The target is the aldehyde-activating protein from Pseudoalteromonas xiamenensis.

Target sequence: MEARCHCKNISIRIDHRPSQLTSCNCSFCYRIGALWGYFEPHEVDVYVEDKTAAGAYCHGDMYIRFHHCSSCGCTTHYTMTDKSQKQKVAVNFRMVGSALCDDIEVKLFDGANRSGFVR

Starting minibinder: GNLIEELFESEEFYEFMREIMRDLEFIFDNPGLSPRRIRRVIREYFRELIEEARRILRRRRRR

Predicted starting complex, target first:
């Protein structure tokens, strides 16, 4: 399956469908409306056509680097900085066609208040 | 009495424990949280576990 920013500058090939997506309401994730699917680095291939039109944003504890297309503004995925011992890739499933996401469970994570999944 | 035995006789408690363990395994493996945030996750999940144990024991004791 494949995720793309709107202008197709950044595309991500994904080896398998995740069993669930995470909707986090922390400050940044809420503003971008992201739905995160988590993968090992070898399970995704990120291709960037024009690297000068791709950027990254780190904030807070600086454990996460959010990647985006500078041309269309889409946040496509995040990686972990060298502060993290784990090296996962989170793909924003807003970049995948909506029909493909309808069958995947979305779990709400309350990052803003409780630091846990909503029941 | 045998509060611990009563708790572990409850299928409802085992189901809740499995849910908590599944959530924690996911959180430790995936989001890239800082140690401070992980400690908060642990505290909140332990609090939920204790509260659920109390609810189950109160219900069984009323029967």
């Amino acid at each position: 399956m494949e995720a793309r920013c709107h202008c197709k500058n950044i595309s991500i090939r994904i080896d398998h469908r995740p069993s669930q997506l995470t909707s986090c309401n922390c400050s940044f994730c809420y503003r971008i409306g992201a739905l995160w699917g988590y993968f090992e680095p070898h399970e995704v291939d990120v291709y960037v056509e024009d690297k000068t039109a791709a950027g990254a944003y780190c904030h807070g504890d600086m454990y996460i680097r959010f990647h985006h297309c500078s041309s269309c503004g889409c946040t496509t995925h995040y990686t972990m900085t060298d502060k993290s011992q784990k090296q996962k890739v989170a793909v924003n499933f807003r970049m995948v066609g909506s029909a493909l996401c309808d069958d995947i469970e979305v779990k709400l994570f309350d990052g803003a208040n409780r630091s846990g999944f909503v029941r | 009495g045998n509060l611990i035995e009563e708790l572990f006789e409850s299928e409802e408690f085992y189901e809740f424990m499995r849910e908590i363990m599944r959530d924690l395994e996911f959180i430790f493996d995936n989001p890239g949280l800082s140690p401070r945030r992980i400690r908060r996750v642990i505290r909140e999940y332990f609090r939920e576990l204790i509260e659920e144990a109390r609810r189950i024991l109160r219900r069984r004791r009323r029967r």

All structures and effects on binding described here come from computational prediction, and none has been measured in the laboratory.

Swapping Phe26→Trp, Phe28→Asn and Asn30→Gln in the binder is predicted to reduce affinity sharply compared with the starting design, our initial baseline. In that design, Phe26 lies against the target's Gln20, Tyr38 and Phe117, while Asn30, one turn along the second helix, touches the same tyrosine and hydrogen-bonds to the target's Lys88. Phe28 only grazes the target's Lys86. The variant cannot be placed reliably on the target. Two larger side chains may crowd Tyr38, but the swaps cannot be judged separately.

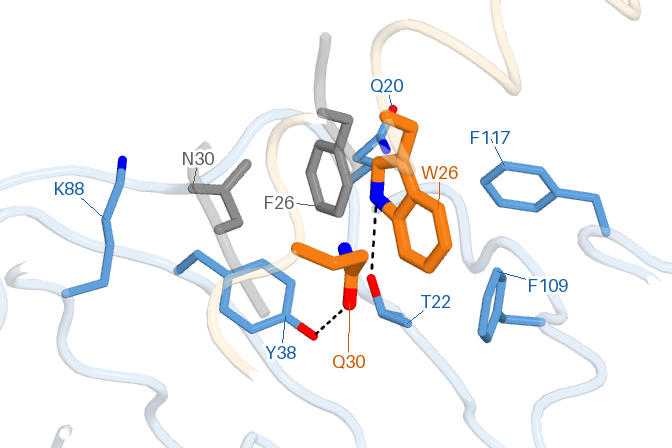
Phe26→Trp and Asn30→Gln near the target's Gln20, Tyr38, Lys88 and Phe117, with old side chains in gray, new ones in orange and target residues in blue. In every panel, a dashed line is a polar contact in that particular model; the text follows the consensus of the predictions, so the two can differ.

The Asp29→Glu, Arg37→Asn, Glu44→Ser variant is predicted to bind more strongly than the baseline. Glu29 keeps the salt bridge to the target's Lys86. On the third helix, two long, charged side chains that hardly reached the target give way to short polar ones: Asn37 hydrogen-bonds to the target's Arg114, and Ser44 rests on its Ser115. The binder's Val41 leaves that serine, while its Pro31 gains the target's Met80 and Lys86, and its Leu33 the target's Phe109. Short, neutral side chains may let the helix settle closer, though no single swap can take the credit. All three enter the baseline.

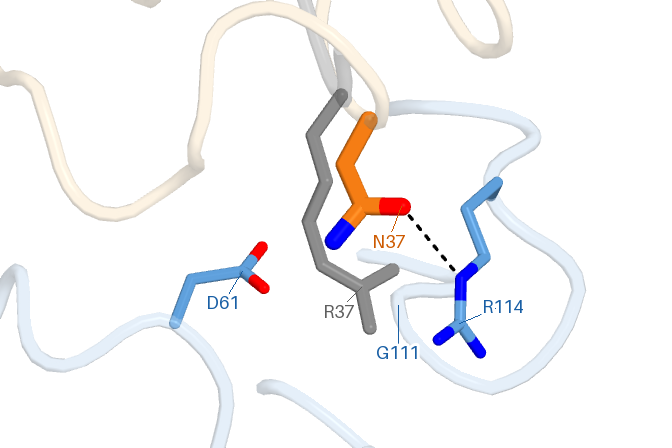
Arg37→Asn with the target's Asp61, Gly111 and Arg114.

With Ile27→Met and Arg40→Ala, the complex is predicted to form about as readily as before. Ile27 touches both Phe109 and Phe117 of the target, whereas methionine keeps only Phe109. Ala40 still contacts the target's Arg114 without putting a positive charge beside it, but the binder's Arg36 now comes close instead. Small gains and losses may cancel, and the baseline stays.

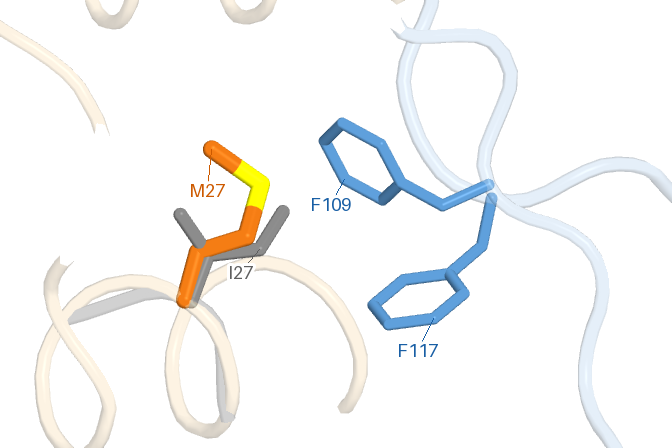
Ile27→Met beside the target's Phe109 and Phe117.

The Glu19→Met, Val41→Asp variant shows poorer predicted binding and is dropped. Met19 still touches the target's Arg119 but cannot form glutamate's salt bridge. Val41 lies against the target's Arg114, with a hydrogen bond between their backbones, and aspartate scarcely reaches that residue despite its complementary charge. The hydrogen bonds from the binder's Asn30 and Ser34 to the target's Lys88 and Asp61 also go, suggesting that the disturbance spreads.

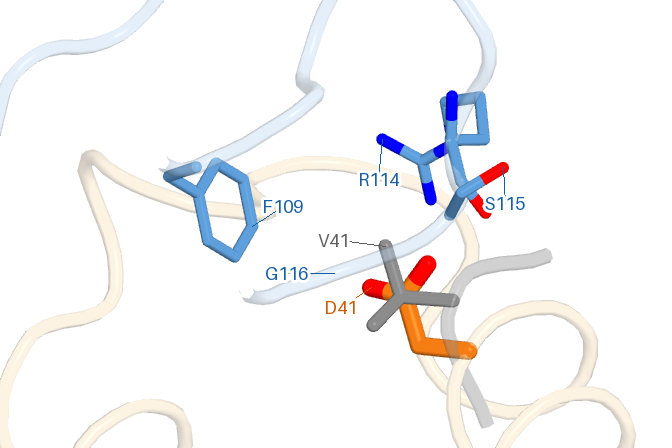
Val41→Asp near the target's Phe109, Arg114, Ser115 and Gly116.

Asp23→Gln with Ser34→Met is predicted to lower affinity relative to the baseline. Gln23 stays on the target's Phe117 but gives up aspartate's salt bridges to Lys107 and Arg119, and the binder's Glu19 switches from that arginine to the lysine. Ser34, in the loop between the second and third helices, hydrogen-bonds to the target's Asp61 and touches its Tyr63, while methionine finds no lasting partner here. Either loss of polar pairing could explain the result, and neither swap is kept.

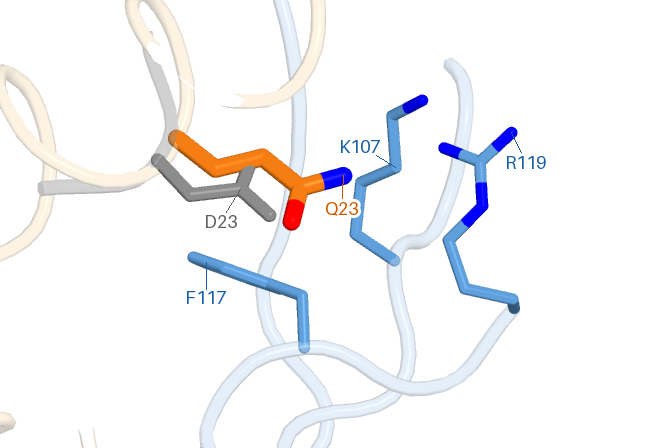
Asp23→Gln with the target's Lys107, Phe117 and Arg119.

The Ile50→Val variant is expected to bind on a par with the baseline. Neither side chain at this third-helix position makes sustained contact with the target, so removing a methyl group probably matters little. The binder's Pro31 does lose touch with the target's Met80, at no evident cost. Ile50 stays.

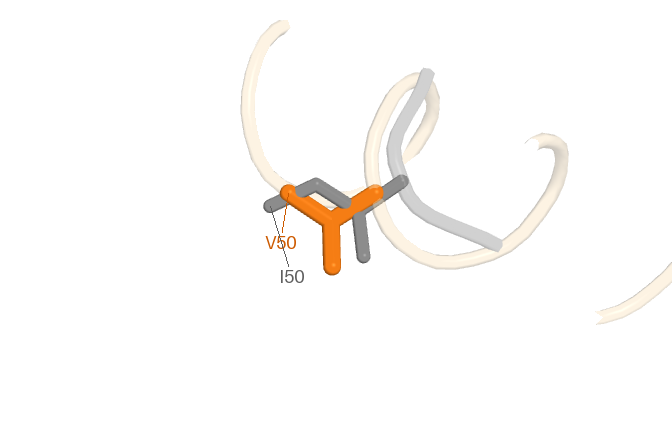
Ile50→Val, with no target residue near enough to be drawn.

After Asn30→Gly and Ser44→Asn, the complex is predicted to form far less readily, and the swaps are discarded. No dependable binding arrangement emerges. Glycine removes the side chain that joins the target's Tyr38 and Lys88, and it tends to loosen a helix. Asparagine adds bulk where Ser44 meets the target's Ser115. Either could be responsible.

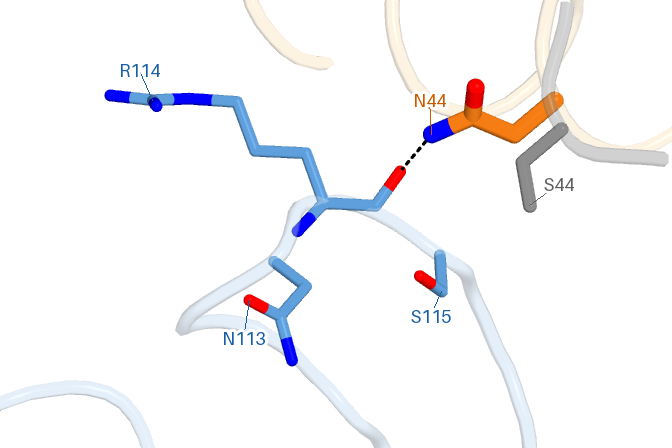
Ser44→Asn beside the target's Asn113, Arg114 and Ser115.

The Pro31→Met, Leu33→Arg, Ser34→Tyr variant shows much poorer modelled binding and is set aside. In the baseline, these binder loop residues meet the target at Met80 and Lys86, at Phe109, and at Asp61 and Tyr63, respectively. Changing them together alters the loop's flexibility, charge and bulk at once. With no trustworthy placement to inspect, we cannot tell which change does the damage.

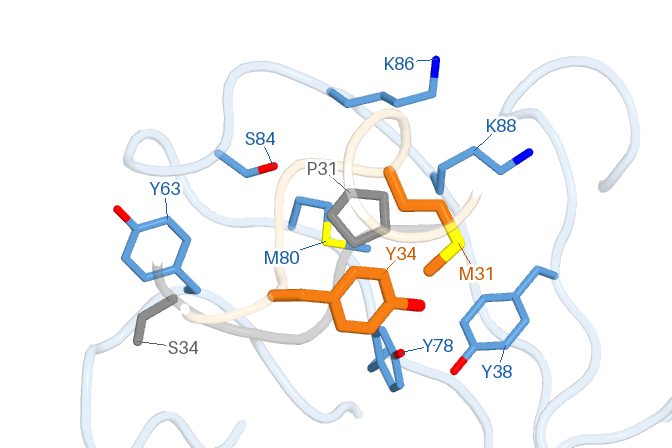
Ser34→Tyr and Pro31→Met, laid onto the earlier design's pose, near the target's Tyr38, Tyr63, Met80 and Lys86.

Phe26→His alone, compared with the baseline, is predicted to cut affinity severely. The binder's position on the target becomes uncertain, and this time one swap is responsible. Histidine is aromatic, but smaller and more polar than phenylalanine, so I infer that the patch formed by the target's Gln20, Tyr38 and Phe117 needs a broader, more hydrophobic ring. Phe26 stays.

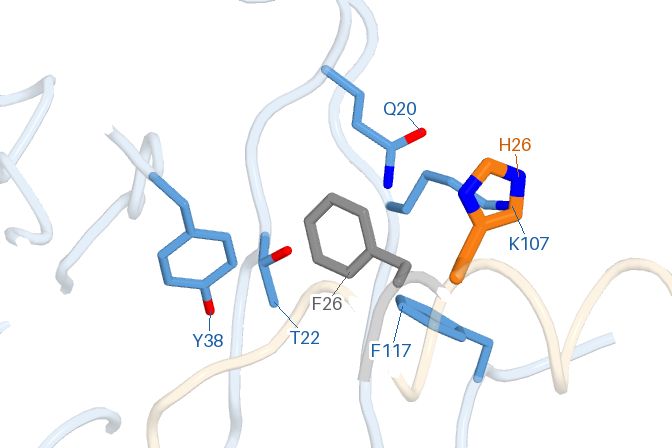
Phe26→His among the target's Gln20, Tyr38, Lys107 and Phe117.

The Asn30→Glu variant is expected to bind far more weakly than the baseline. An acid near the target's Lys88 looks attractive on paper, yet no convincing complex results. Glutamate is longer than asparagine and costlier to shield from water, which may make it a poor fit against the target's Tyr38. The baseline keeps its compact, neutral amide.

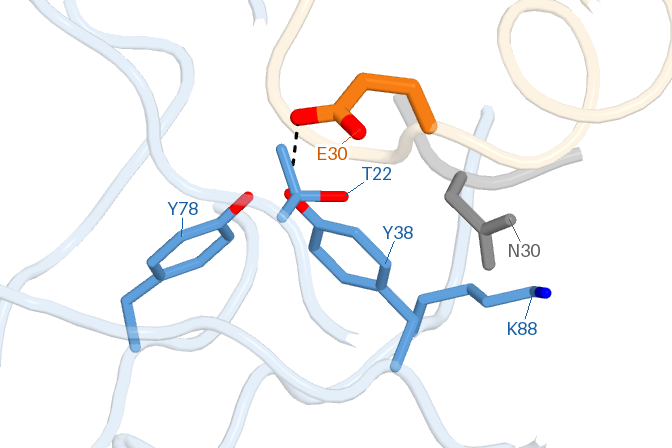
Asn30→Glu near the target's Thr22, Tyr38, Tyr78 and Lys88.

With Pro31→Asn, Ser34→Met and Glu48→Tyr, the complex is expected to form much less readily. Asn31 keeps the target's Lys86 but loses Met80, and Met34 touches the target's Tyr63 without serine's hydrogen bond to Asp61. Tyr48 lies against the target's Arg119 where glutamate formed a salt bridge. Each position gives something up, so the blame cannot be apportioned, although every variant that replaces Ser34 has fared worse. None of these swaps is retained.

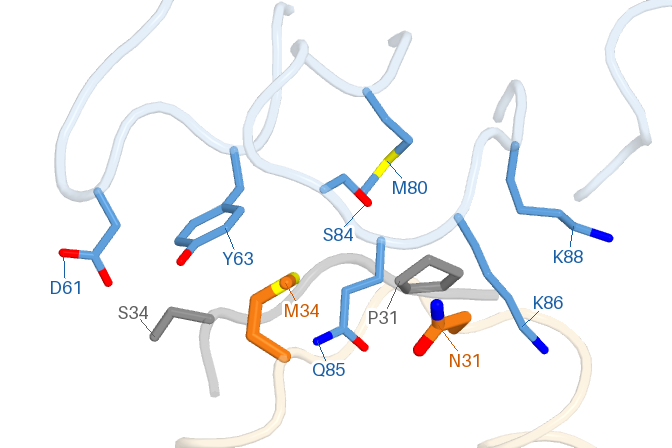
Pro31→Asn and Ser34→Met near the target's Asp61, Tyr63, Met80 and Lys86.

The Phe26→Met, Tyr45→Asp variant shows far poorer predicted binding and is rejected. Both lost rings approach the same target loop: Phe26 touches Phe117, while Tyr45, from the third helix, covers Gly116 and hydrogen-bonds to the Phe117 backbone. A flexible methionine and a short acid probably cannot replace those flat surfaces, though the modelled complex is too uncertain to show how.

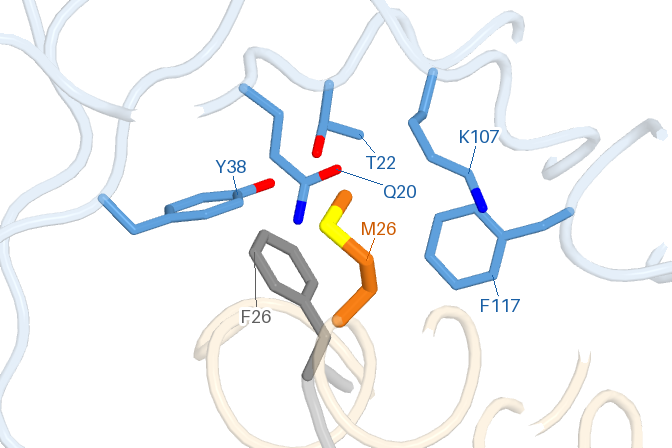
Phe26→Met among the target's Gln20, Tyr38, Lys107 and Phe117.

Pro31→Met on its own is predicted to enhance affinity over the baseline. Where proline touches the target's Met80 and Lys86, methionine reaches Tyr38 and Phe109 and makes a backbone hydrogen bond to Lys86. A long hydrophobic side chain against these rings seems to outweigh the accompanying loss of the Glu29 salt bridge. The earlier triple loop variant therefore probably suffered from its other swaps, or from the combination. Met31 joins the baseline.

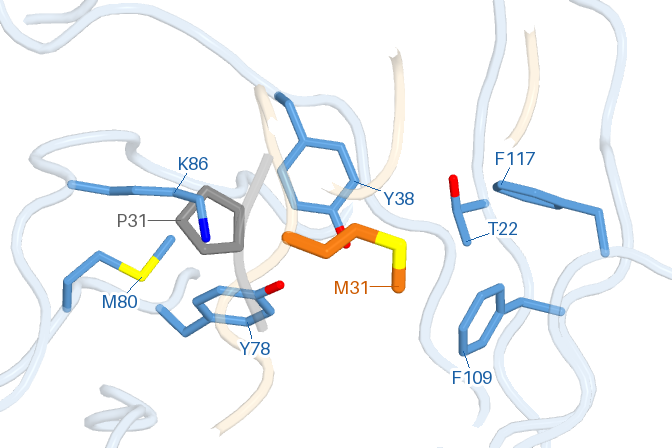
Pro31→Met with the target's Tyr38, Met80, Lys86 and Phe109.

The Phe28→Ile, Glu48→Gln variant is predicted to bind more strongly than this baseline. Ile28, like phenylalanine, only brushes the target's Lys86. Gln48 trades the salt bridge with the target's Arg119 for a hydrogen bond to the Ser115 backbone. Meanwhile, the binder's Glu29 regains Lys86, and Met31 shifts its backbone hydrogen bond to the target's Tyr78. Gln48 makes the more visible change, but Ile28 could help by adjusting the neighboring residues. Both are carried forward.

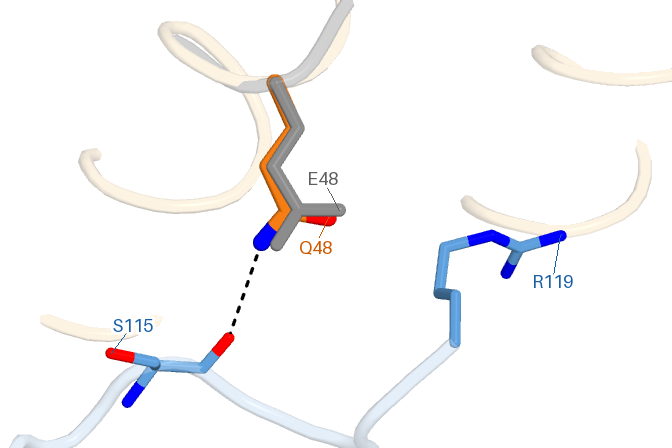
Glu48→Gln with the target's Ser115 and Arg119.

Upon swapping Phe26→Tyr and Glu29→Leu, the complex is predicted to form about as readily. Tyrosine preserves the six-membered ring and its contacts with the target's Gln20, Tyr38 and Phe117. Leu29 forfeits the salt bridge to the target's Lys86, but the binder's Ile28 and Met31 make backbone hydrogen bonds to that lysine, which may compensate. The baseline is unchanged.

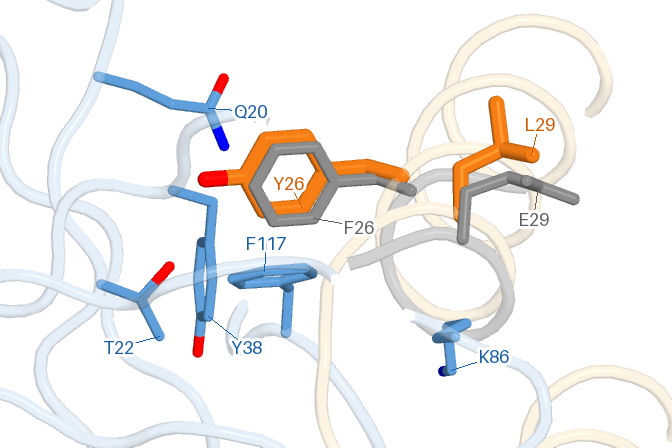
Phe26→Tyr and Glu29→Leu near the target's Gln20, Tyr38, Lys86 and Phe117.

The Phe26→His, Tyr45→Lys variant shows much poorer computed binding and is not kept. His26 contacts the target's Thr22, Tyr38, Phe109 and Phe117, but histidine has already fared badly here alone, so touching is evidently not enough. Lys45 hydrogen-bonds to the target's Ser115 backbone, abandoning tyrosine's hold on Gly116 and Phe117. The binder also loses the Asp23 salt bridge to the target's Arg119 and the hydrogen bonds made by Met31 and Gln48.

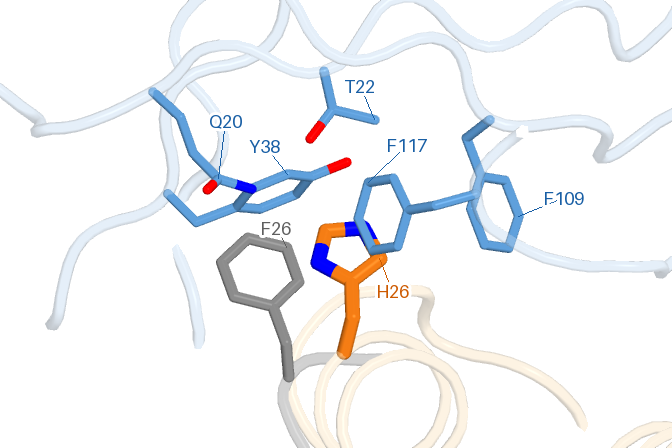
Phe26→His among the target's Gln20, Thr22, Tyr38, Phe109 and Phe117.

The best design overall carries Phe28→Ile, Asp29→Glu, Pro31→Met, Arg37→Asn, Glu44→Ser and Glu48→Gln. It has a confidently modelled interface and is predicted to bind far better than the starting design.

Final sequence: GNLIEELFESEEFYEFMREIMRDLEFIIENMGLSPRNIRRVIRSYFRQLIEEARRILRRRRRR

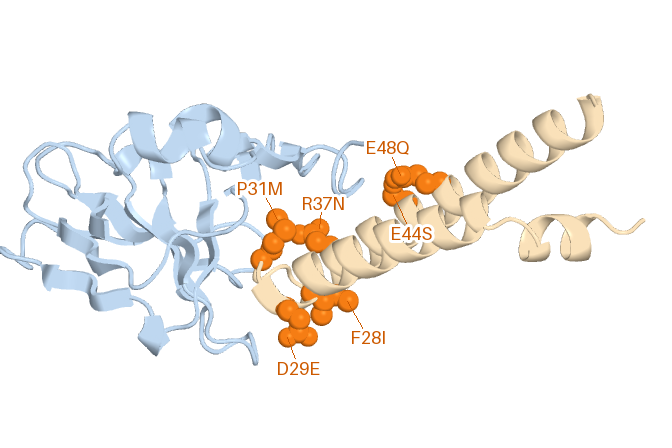
The whole final complex, with the target in pale blue, the binder in pale orange and side chains that differ from the start as orange spheres.

For this target, the predictions favor hydrophobic cover over its Tyr38, Phe109 and Phe117, supplied by a six-membered ring at binder position 26, isoleucine or perhaps methionine at 27, and methionine at 31. Beside these, they favor a compact Asn30 for the target's Lys88 and a small Ser34 for its Asp61. Along the target's loop from Arg114 to Phe117, the preferred binder residues are neutral: Asn37, Val41, Ser44, Tyr45 and Gln48. Acids at binder positions 19 and 23 suit the target's Arg119, while the one at 29 appears replaceable. Many of these preferences rest on combined swaps. The clearest things to avoid are histidine at 26 and glutamate at 30, with more tentative warnings against bulk at 34, an acid at 41 and losing the ring at 45.